Mutating a nanobody against CcmA

The starting design is a nanobody that sits on a largely helical surface of CcmA, the cytochrome c biogenesis ATP-binding export protein of Sodalis glossinidius. Every structure and every effect on binding described here comes from computation rather than experiment.

The target sequence is: MAIHNLACVRDERQLFSGLNEEFAPGDGVQIEGSNGAGKTLLLRILAGLTPPDAGEIRWRQRPLRQCRSDYYRELVYIGHRAAIKPVLTPRENLTFYQGITGLRNDYAIYRALEQVGLLGYEDVRAAGLSAGQQQRIALARLWLTSASLWILDEPLTAIDHQGAQALVRLFEQHCATGGMVIMTTHQPLPASRYRMRKVALRMAEATSCFG

The starting nanobody, numbered sequentially rather than by an antibody scheme, is: EVQLVESGGGVVQPGGSLRLSCAASGFTFSQYDMHWVRQAPGKGPEWVSSIISRGGRTLYADSVKGRFTISRDNSKNTLYLQMNSLRPEDTALYYCARTPENPIRFPPIRNWIDYSSQGTLVTVSS

The two are predicted to dock like this:
Amino acid sequence: MAIHNLACVRDERQLFSGLNEEFAPGDGVQIEGSNGAGKTLLLRILAGLTPPDAGEIRWRQRPLRQCRSDYYRELVYIGHRAAIKPVLTPRENLTFYQGITGLRNDYAIYRALEQVGLLGYEDVRAAGLSAGQQQRIALARLWLTSASLWILDEPLTAIDHQGAQALVRLFEQHCATGGMVIMTTHQPLPASRYRMRKVALRMAEATSCFG
Amino acid sequence: EVQLVESGGGVVQPGGSLRLSCAASGFTFSQYDMHWVRQAPGKGPEWVSSIISRGGRTLYADSVKGRFTISRDNSKNTLYLQMNSLRPEDTALYYCARTPENPIRFPPIRNWIDYSSQGTLVTVSS
């Protein structure tokens, strides 16, 4: 993935500009910056959910708009708000997701829910669960997906310490096999053999903060 | 050496019953989740059932719920599948399987199965 001169404006205010980065298979990337620097918006732009105000994104050397279906097949995006169906249970949500991506089995779903601490809640409608529990349903997708690119907005906020260790272990394996993780976090990562590459996002005032 | 040897396959009429057995050796059987998987002619593998090592929780594919029962006898290192009310669509090669010791991901069936048996054929026909 390559990012060329990326810029974003919100409410007539430039959040960032002139952002240039290259992310390769195996990279774990942590986006850093103060609140209001546009971290969440950057992740949404990278996920193809919001167009940038300037610059471009290339996936495997092609402009993103020319390869959107290939890109979306390789992408899991987990934002601040859980992208789940509140009328469905955790099991039903993951079954629906699994049906899109191929082979279905309840064993895989059971183990994914175990990793995020949702055993005992498999058959409770998601609407009756806390916002944090609903977010953990979305995170459980990471144990089920074959997608190579993971874009995660504050994934550690909704899970306990044991779940965070499981998630970091999953990131290590994913990157070790050629996968890619791009994330934000306010929390320190649990101890790991894998070190995230850090990309600092500065609030723009006139020109590029990478100067 | 890990070995899984299944038995009990055969030909049965629709509505009939069969019991499959899977004898395990070379590992501490009681510590592993165990599975039944089937493969119909010309199709990919299909997960049928699992039994969790802790607490004995059982899980079933929707296509077999209420008709099949997975069980285990840890004193005999043996996994079972009781198949009742058999249908022609249950015709397949059935094999038992074990999870890896510490599985990390579960996207394809092969990633959470590290050992499987050769398989026993179940044919449901008139």
């Amino acid at each position: 993935m390559a990012i060329h001169n990326l810029a974003c404006v919100r409410d007539e205010r430039q959040l960032f500009s002139g952002l240039n980065e290259e992310f390769a298979p195996g990279d774990g990337v942590q986006i850093e910056g103060s609140n209001g620097a546009g971290k969440t918006l950057l992740l949404r732009i990278l996920a193809g959910l919001t167009p940038p105000d300037a610059g471009e994104i290339r996936w495997r050397q092609r402009p993103l708009r020319q390869c959107r279906s290939d890109y979306y097949r390789e992408l899991v995006y987990i934002g601040h708000r859980a992208a789940i169906k509140p009328v469905l249970t955790p099991r039903e949500n993951l079954t629906f997701y699994q049906g899109i991506t191929g082979l279905r089995n309840d064993y895989a779903i059971y183990r994914a829910l175990e990793q995020v601490g949702l055993l005992g809640y498999e058959d409770v409608r998601a609407a009756g669960l806390s916002a944090g529990q609903q977010q953990r349903i979305a995170l459980a997708r990471l144990w089920l997906t074959s997608a190579s690119l993971w874009i995660l907005d504050e994934p550690l906020t909704a899970i306990d310490h044991q779940g965070a260790q499981a998630l970091v272990r999953l990131f290590e394996q994913h990157c070790a096999t050629g996968g890619m993780v791009i994330m934000t976090t306010h929390q320190p990562l649990p101890a790991s053999r894998y070190r995230m590459r850090k990309v600092a996002l500065r609030m723009a005032e006139a020109t590029s903060c990478f100067g | 050496e890990v070995q899984l040897v299944e038995s009990g396959g055969g030909v049965v009429q629709p509505g009939g019953s069969l019991r499959l057995s899977c004898a395990a050796s070379g590992f501490t059987f009681s510590q592993y989740d165990m599975h039944w998987v089937r493969q119909a002619p010309g199709k990919g593998p299909e997960w049928v059932s699992s039994i969790i090592s802790r607490g004995g929780r059982t899980l079933y594919a929707d296509s077999v719920k209420g008709r099949f029962t997975i069980s285990r006898d840890n004193s005999k290192n043996t996994l079972y599948l009781q198949m009742n009310s058999l249908r022609p669509e249950d015709t397949a090669l059935y094999y038992c399987a074990r999870t890896p010791e510490n599985p990390i991901r579960f996207p394809p069936i092969r990633n959470w199965i590290d050992y499987s048996s050769q398989g026993t054929l179940v044919t449901v026909s008139s």

The interface centres on the target's Tyr107, which is surrounded by binder residues Asp33, His35, Trp47, Ser50, Ile52, Leu59, Thr99, Phe106 and Trp112. Nearby, the binder's Asp33, Arg54, Arg57 and Lys65 form salt bridges with the target's Arg111, Glu114, Glu122 and Asp106, respectively. The binder's long third loop, CDR3, reaches a second patch, where its Phe106 pairs backbone to backbone with target Trp143 and its Arg105 lies against target Leu170 and Gln173. Each round mutates the parent sequence, meaning the best binder so far.

Round 1 changes serine 50 to arginine and arginine 54 to tryptophan, and predicted binding is greatly reduced. The variant cannot be placed reliably, so only the old contacts offer clues. The small binder Ser50 touches target Tyr107, where arginine may not fit, and tryptophan cannot replace the salt bridge to target Glu114. Neither mutation is kept.

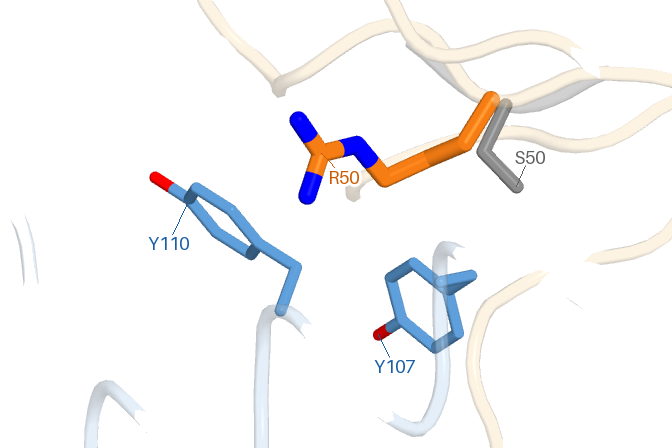
Serine 50 to arginine, with the variant laid onto the parent's pose, showing the old side chain in gray, the new in orange, and target Tyr107 and Tyr110 in blue. Dashes in these pictures mark polar contacts in a single prediction; the text counts only contacts that most of the models share.

Round 2 changes tyrosine 32 to histidine and proline 107 to valine. The modelled interaction gets stronger. Binder position 32 has no stable contact with either side chain. In CDR3, the proline only grazes the target, whereas valine rests against target Leu144 and Thr145. Elsewhere, binder Asp62 gains a salt bridge with target Arg104. Valine's hydrophobic packing is a plausible cause, though it is not tested alone. Both mutations enter the parent sequence.

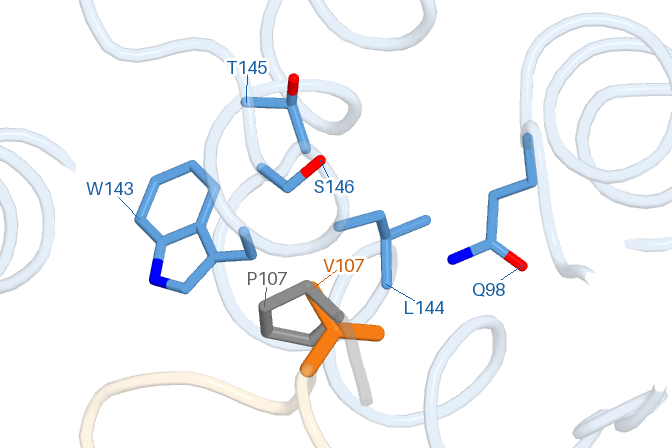
Proline 107 to valine, with target Trp143, Leu144, Thr145 and Ser146.

Round 3 changes arginine 57 to lysine and tryptophan 112 to tyrosine, leaving predicted binding about the same. The lysine still touches target Tyr110 but lacks the salt bridge to target Glu122. The tyrosine stays against target Tyr107 and adds a hydrogen bond to target Asn105. A loss and a gain may be cancelling, and the parent sequence stands.

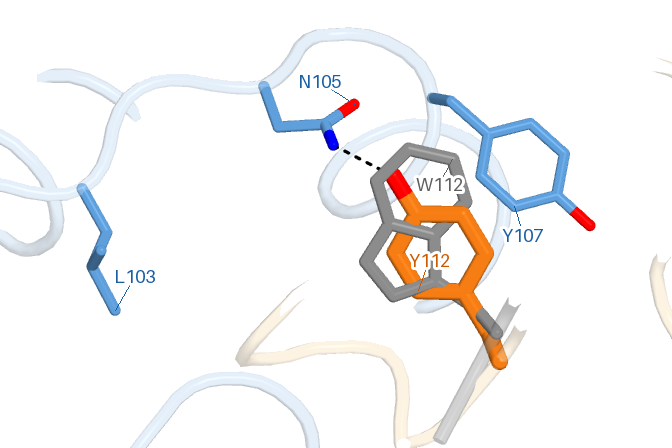
Tryptophan 112 to tyrosine, with target Leu103, Asn105 and Tyr107.

Round 4 changes isoleucine 104 to phenylalanine and valine 107 back to proline. This variant is less likely to bind, by the model. Binder Ile104 makes a backbone hydrogen bond to target Trp143 and lies against target Leu170 and Gln173; phenylalanine does neither. Proline gives up the valine's packing, and the nanobody shifts on the target. The loop seems to lose its seating on the second patch, and both mutations are dropped.

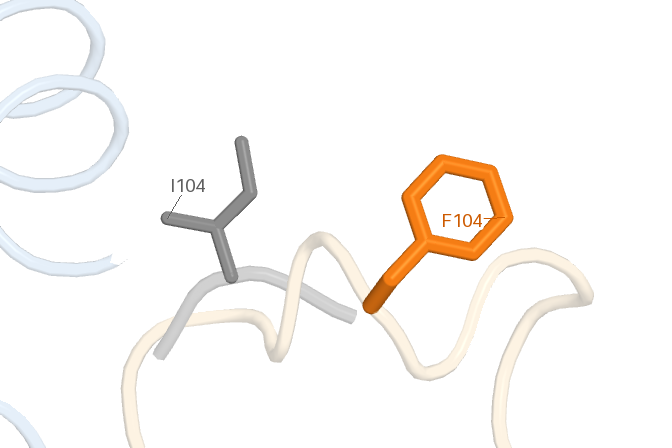
Isoleucine 104 to phenylalanine, with the old binder laid onto the new pose.

In round 5, serine 50 to phenylalanine comes with arginine 105 to methionine, and the modelled interaction gets much weaker. No dependable structure of the complex emerges. A bulky ring at binder position 50 could crowd target Tyr107, while methionine lacks the polar group suited to arginine's hydrogen bond with the backbone of target Thr145. The variant is discarded.

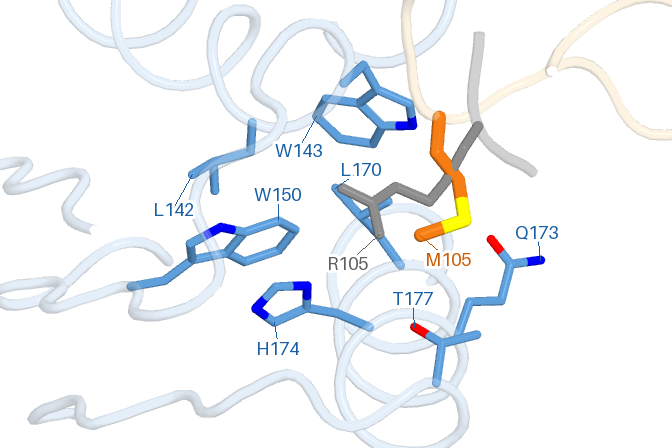
Arginine 105 to methionine, with target residues including Trp143, Leu170, Gln173 and His174.

Round 6 changes aspartate 33 to asparagine and isoleucine 104 to valine. Predicted binding is reduced. Valine preserves the isoleucine's contacts, and asparagine still hydrogen-bonds to target Tyr107, but the neutral amide cannot form the salt bridge with target Arg111. The missing charge is the likelier explanation, although valine's smaller surface may also matter. The parent sequence stays.

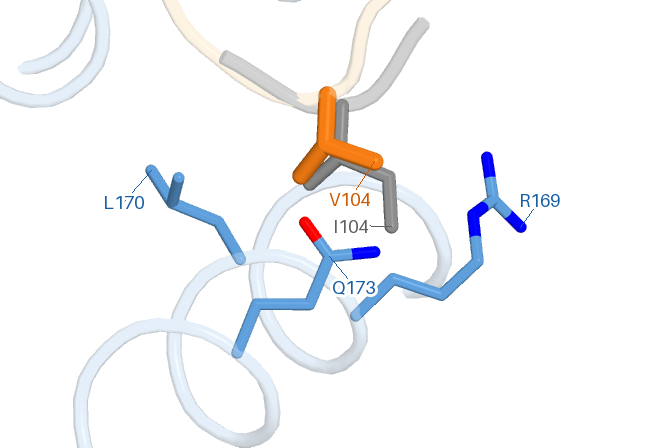
Isoleucine 104 to valine, with target Arg169, Leu170 and Gln173.

Round 7 pairs leucine 59 to aspartate with isoleucine 104 to valine, and the modelled interaction weakens. Valine again keeps the same partners. Binder Leu59 lies against target Tyr107 and Tyr110, whereas aspartate loses Tyr110 and brings a negative charge close to target Asp106. Trading hydrophobic contact for repulsion probably hurts, and neither mutation is retained.

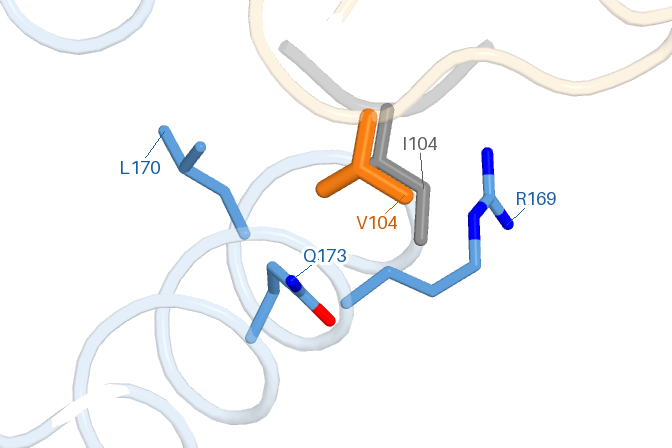
Isoleucine 104 to valine in this pairing, beside target Arg169, Leu170 and Gln173.

Round 8 changes glycine 55 to asparagine and proline 108 to asparagine. By the model, the result is more likely to bind. Binder Gly55 has no lasting contact, but the asparagine's amide reaches target Tyr110 and forms a hydrogen bond. Binder position 108 has no steady partner before or after, though removing a proline may let CDR3 adjust, and binder Phe106 now touches target Tyr107. Both mutations are carried forward.

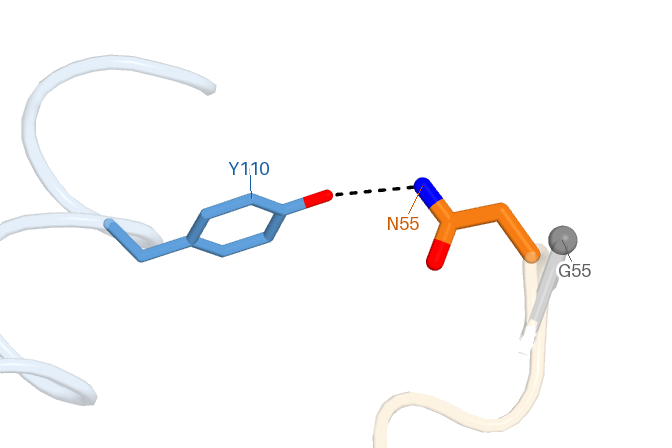
Glycine 55 to asparagine, with target Tyr110.

Round 9 changes serine 50 to lysine and arginine 54 to phenylalanine, and predicted binding falls sharply. The model finds no trustworthy arrangement for the pair. As in round 1, a long side chain replaces the serine beside target Tyr107, and the charge that pairs with target Glu114 disappears. Either could be responsible, and the parent sequence is unchanged.

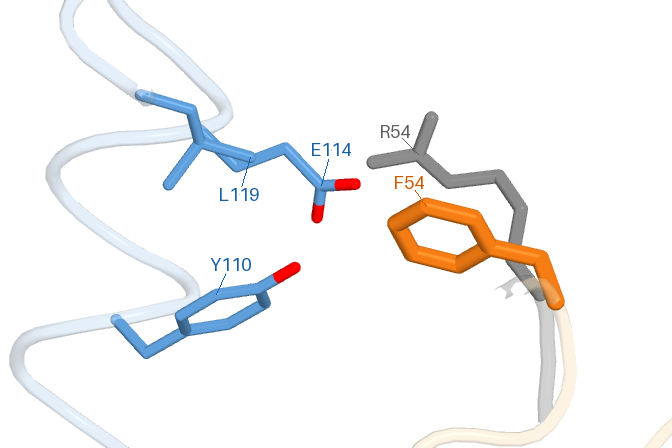
Arginine 54 to phenylalanine, with the variant laid onto the parent's pose near target Tyr110, Glu114 and Leu119.

Round 10 changes isoleucine 109 to leucine and tryptophan 112 to tyrosine. Predicted binding is improved, and both join the parent sequence. The tyrosine keeps an aromatic ring against target Tyr107 and turns simple contact with target Asn105 into a hydrogen bond. Binder position 109 has no stable contact either way. This fits the idea that the lysine masks a benefit of tyrosine in round 3, but an indirect effect of leucine remains possible.

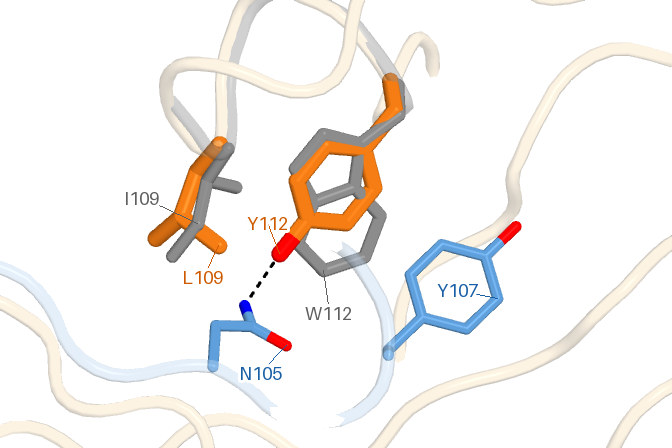
Tryptophan 112 to tyrosine and isoleucine 109 to leucine, with target Asn105 and Tyr107.

Round 11 changes leucine 59 to asparagine and arginine 105 to phenylalanine, giving a weaker modelled interaction. Asparagine loses target Tyr110 just as aspartate does, suggesting that hydrophobic packing matters here apart from charge. Phenylalanine reaches target Trp150 but forfeits the arginine's hydrogen bonds to target Thr145 and His174. Both are set aside.

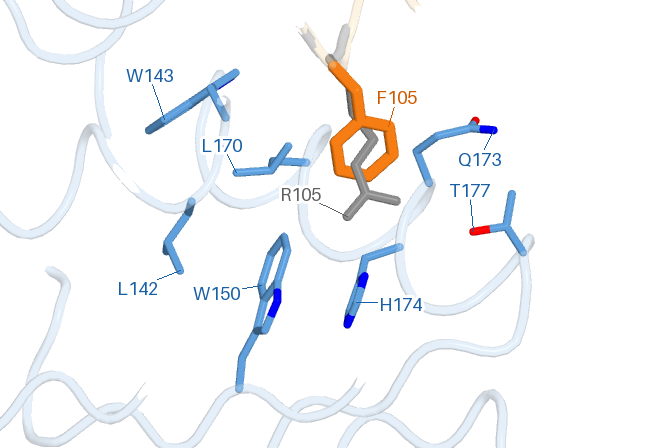
Arginine 105 to phenylalanine, with target residues including Trp150, Leu170, Gln173 and His174.

Round 12 changes proline 100 to alanine, asparagine 102 to aspartate and asparagine 111 to aspartate. The modelled interaction grows stronger. Of these binder residues, only Asp102 engages the target, through a new salt bridge with target Arg169. That pairing may outweigh binder Arg105's lost contacts with target Thr145 and Leu170, though the other mutations could help shape the loop. All three are kept.

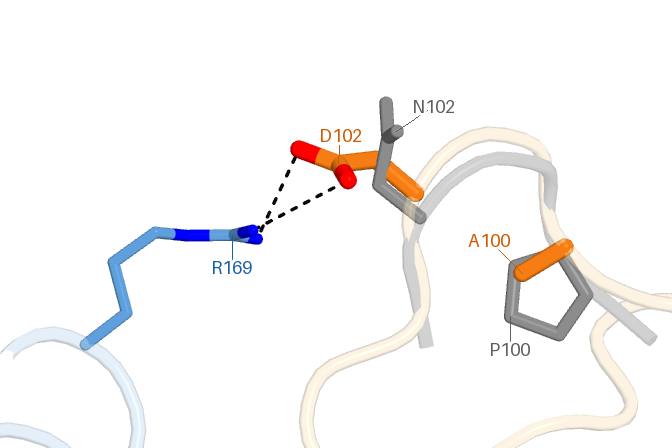
Asparagine 102 to aspartate and proline 100 to alanine, with target Arg169.

Round 13 changes threonine 99 to tryptophan and aspartate 102 to glutamate, making the nanobody far less likely to bind, by the model. Tryptophan touches target Tyr107 but loses the threonine's hydrogen bond to it. Glutamate, despite its matching charge, does not hold the salt bridge with target Arg169, and binder Asn55 lets go of target Tyr110. Larger side chains appear to upset the geometry of these polar contacts. The parent sequence remains.

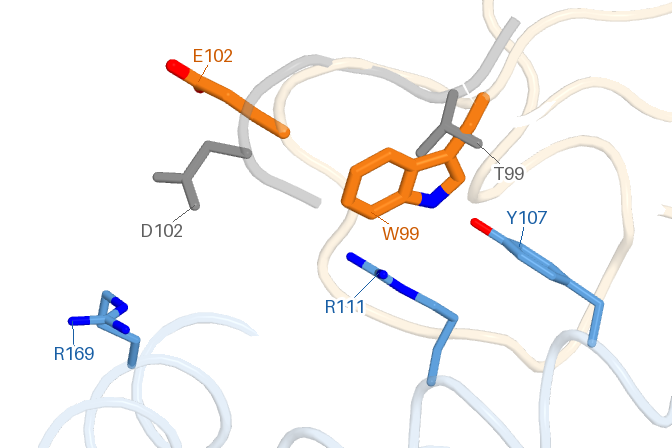
Threonine 99 to tryptophan and aspartate 102 to glutamate, with target Tyr107, Arg111 and Arg169.

Round 14 changes aspartate 33 to tryptophan and proline 103 to tryptophan. Predicted binding is strongly reduced. Binder Trp33 lies against target Tyr107, Tyr110 and Arg111, and binder Trp103 against target Arg111 and Gln115. However, the aspartate's hydrogen bond and salt bridge are gone. Extra packing seems a poor substitute for them, and the variant is dropped.

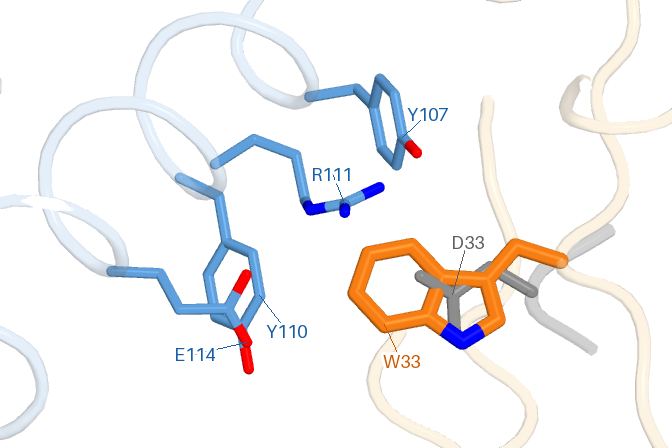
Aspartate 33 to tryptophan, with target Tyr107, Tyr110, Arg111 and Glu114.

Round 15 changes isoleucine 104 to tyrosine and arginine 105 to phenylalanine, and the modelled interaction gets weaker. Tyrosine keeps only target Gln173, losing the backbone hydrogen bond to target Trp143 and the contact with target Arg169 and Leu170. Phenylalanine picks up target Leu170 and His174, apparently without compensating. As in round 4, a ring seems to fit poorly at binder position 104. Neither mutation is kept.

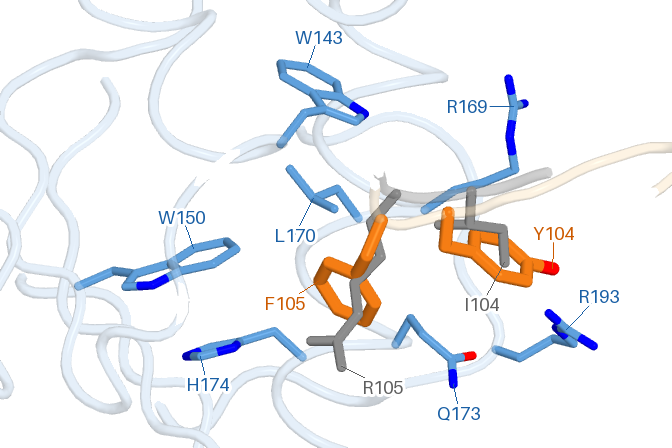
Arginine 105 to phenylalanine and isoleucine 104 to tyrosine, with target residues including Trp143, Arg169, Leu170 and Gln173.

The best design is the parent sequence from round 12, whose predicted binding is greatly improved over the start. Its new residues are His32, Asn55, Ala100, Asp102, Val107, Asn108, Leu109, Asp111 and Tyr112.

Its sequence is: EVQLVESGGGVVQPGGSLRLSCAASGFTFSQHDMHWVRQAPGKGPEWVSSIISRNGRTLYADSVKGRFTISRDNSKNTLYLQMNSLRPEDTALYYCARTAEDPIRFVNLRDYIDYSSQGTLVTVSS

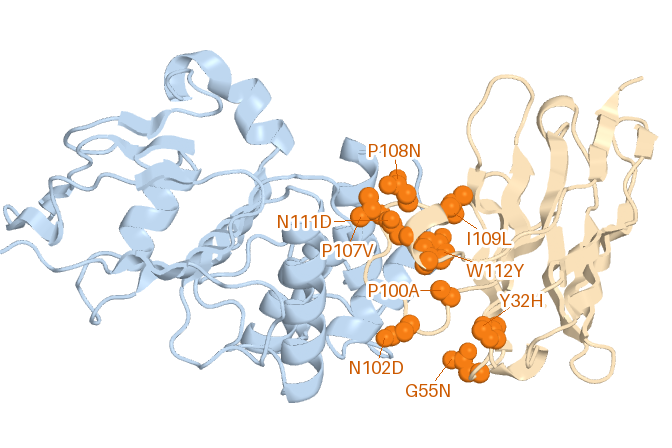
The whole final complex, with the target in pale blue, the binder in pale orange and the side chains that differ from the start as orange spheres.

The predictions favor a binder that fits closely around target Tyr107 and Tyr110, using a small residue at binder position 50, a hydrophobic Leu59, and hydrogen bonds from Asp33, Asn55 and Thr99. Binder Tyr112 adds a ring there while bonding to target Asn105. They also favor matched charges, with binder Asp33 and Asp102 facing target Arg111 and Arg169, and binder Arg54 and Arg57 facing target Glu114 and Glu122. On the patch around target Trp143, Leu144 and Leu170, they favor the branched aliphatic binder residues Ile104 and Val107 alongside Phe106.

Because the mutations come in groups, each preference is an inference. With that caution, the predictions argue against bulk at binder positions 50 and 99, polar residues at 59, aromatic rings at 104, and exchanging the charged residues at 33, 54 and 105 for hydrophobic ones.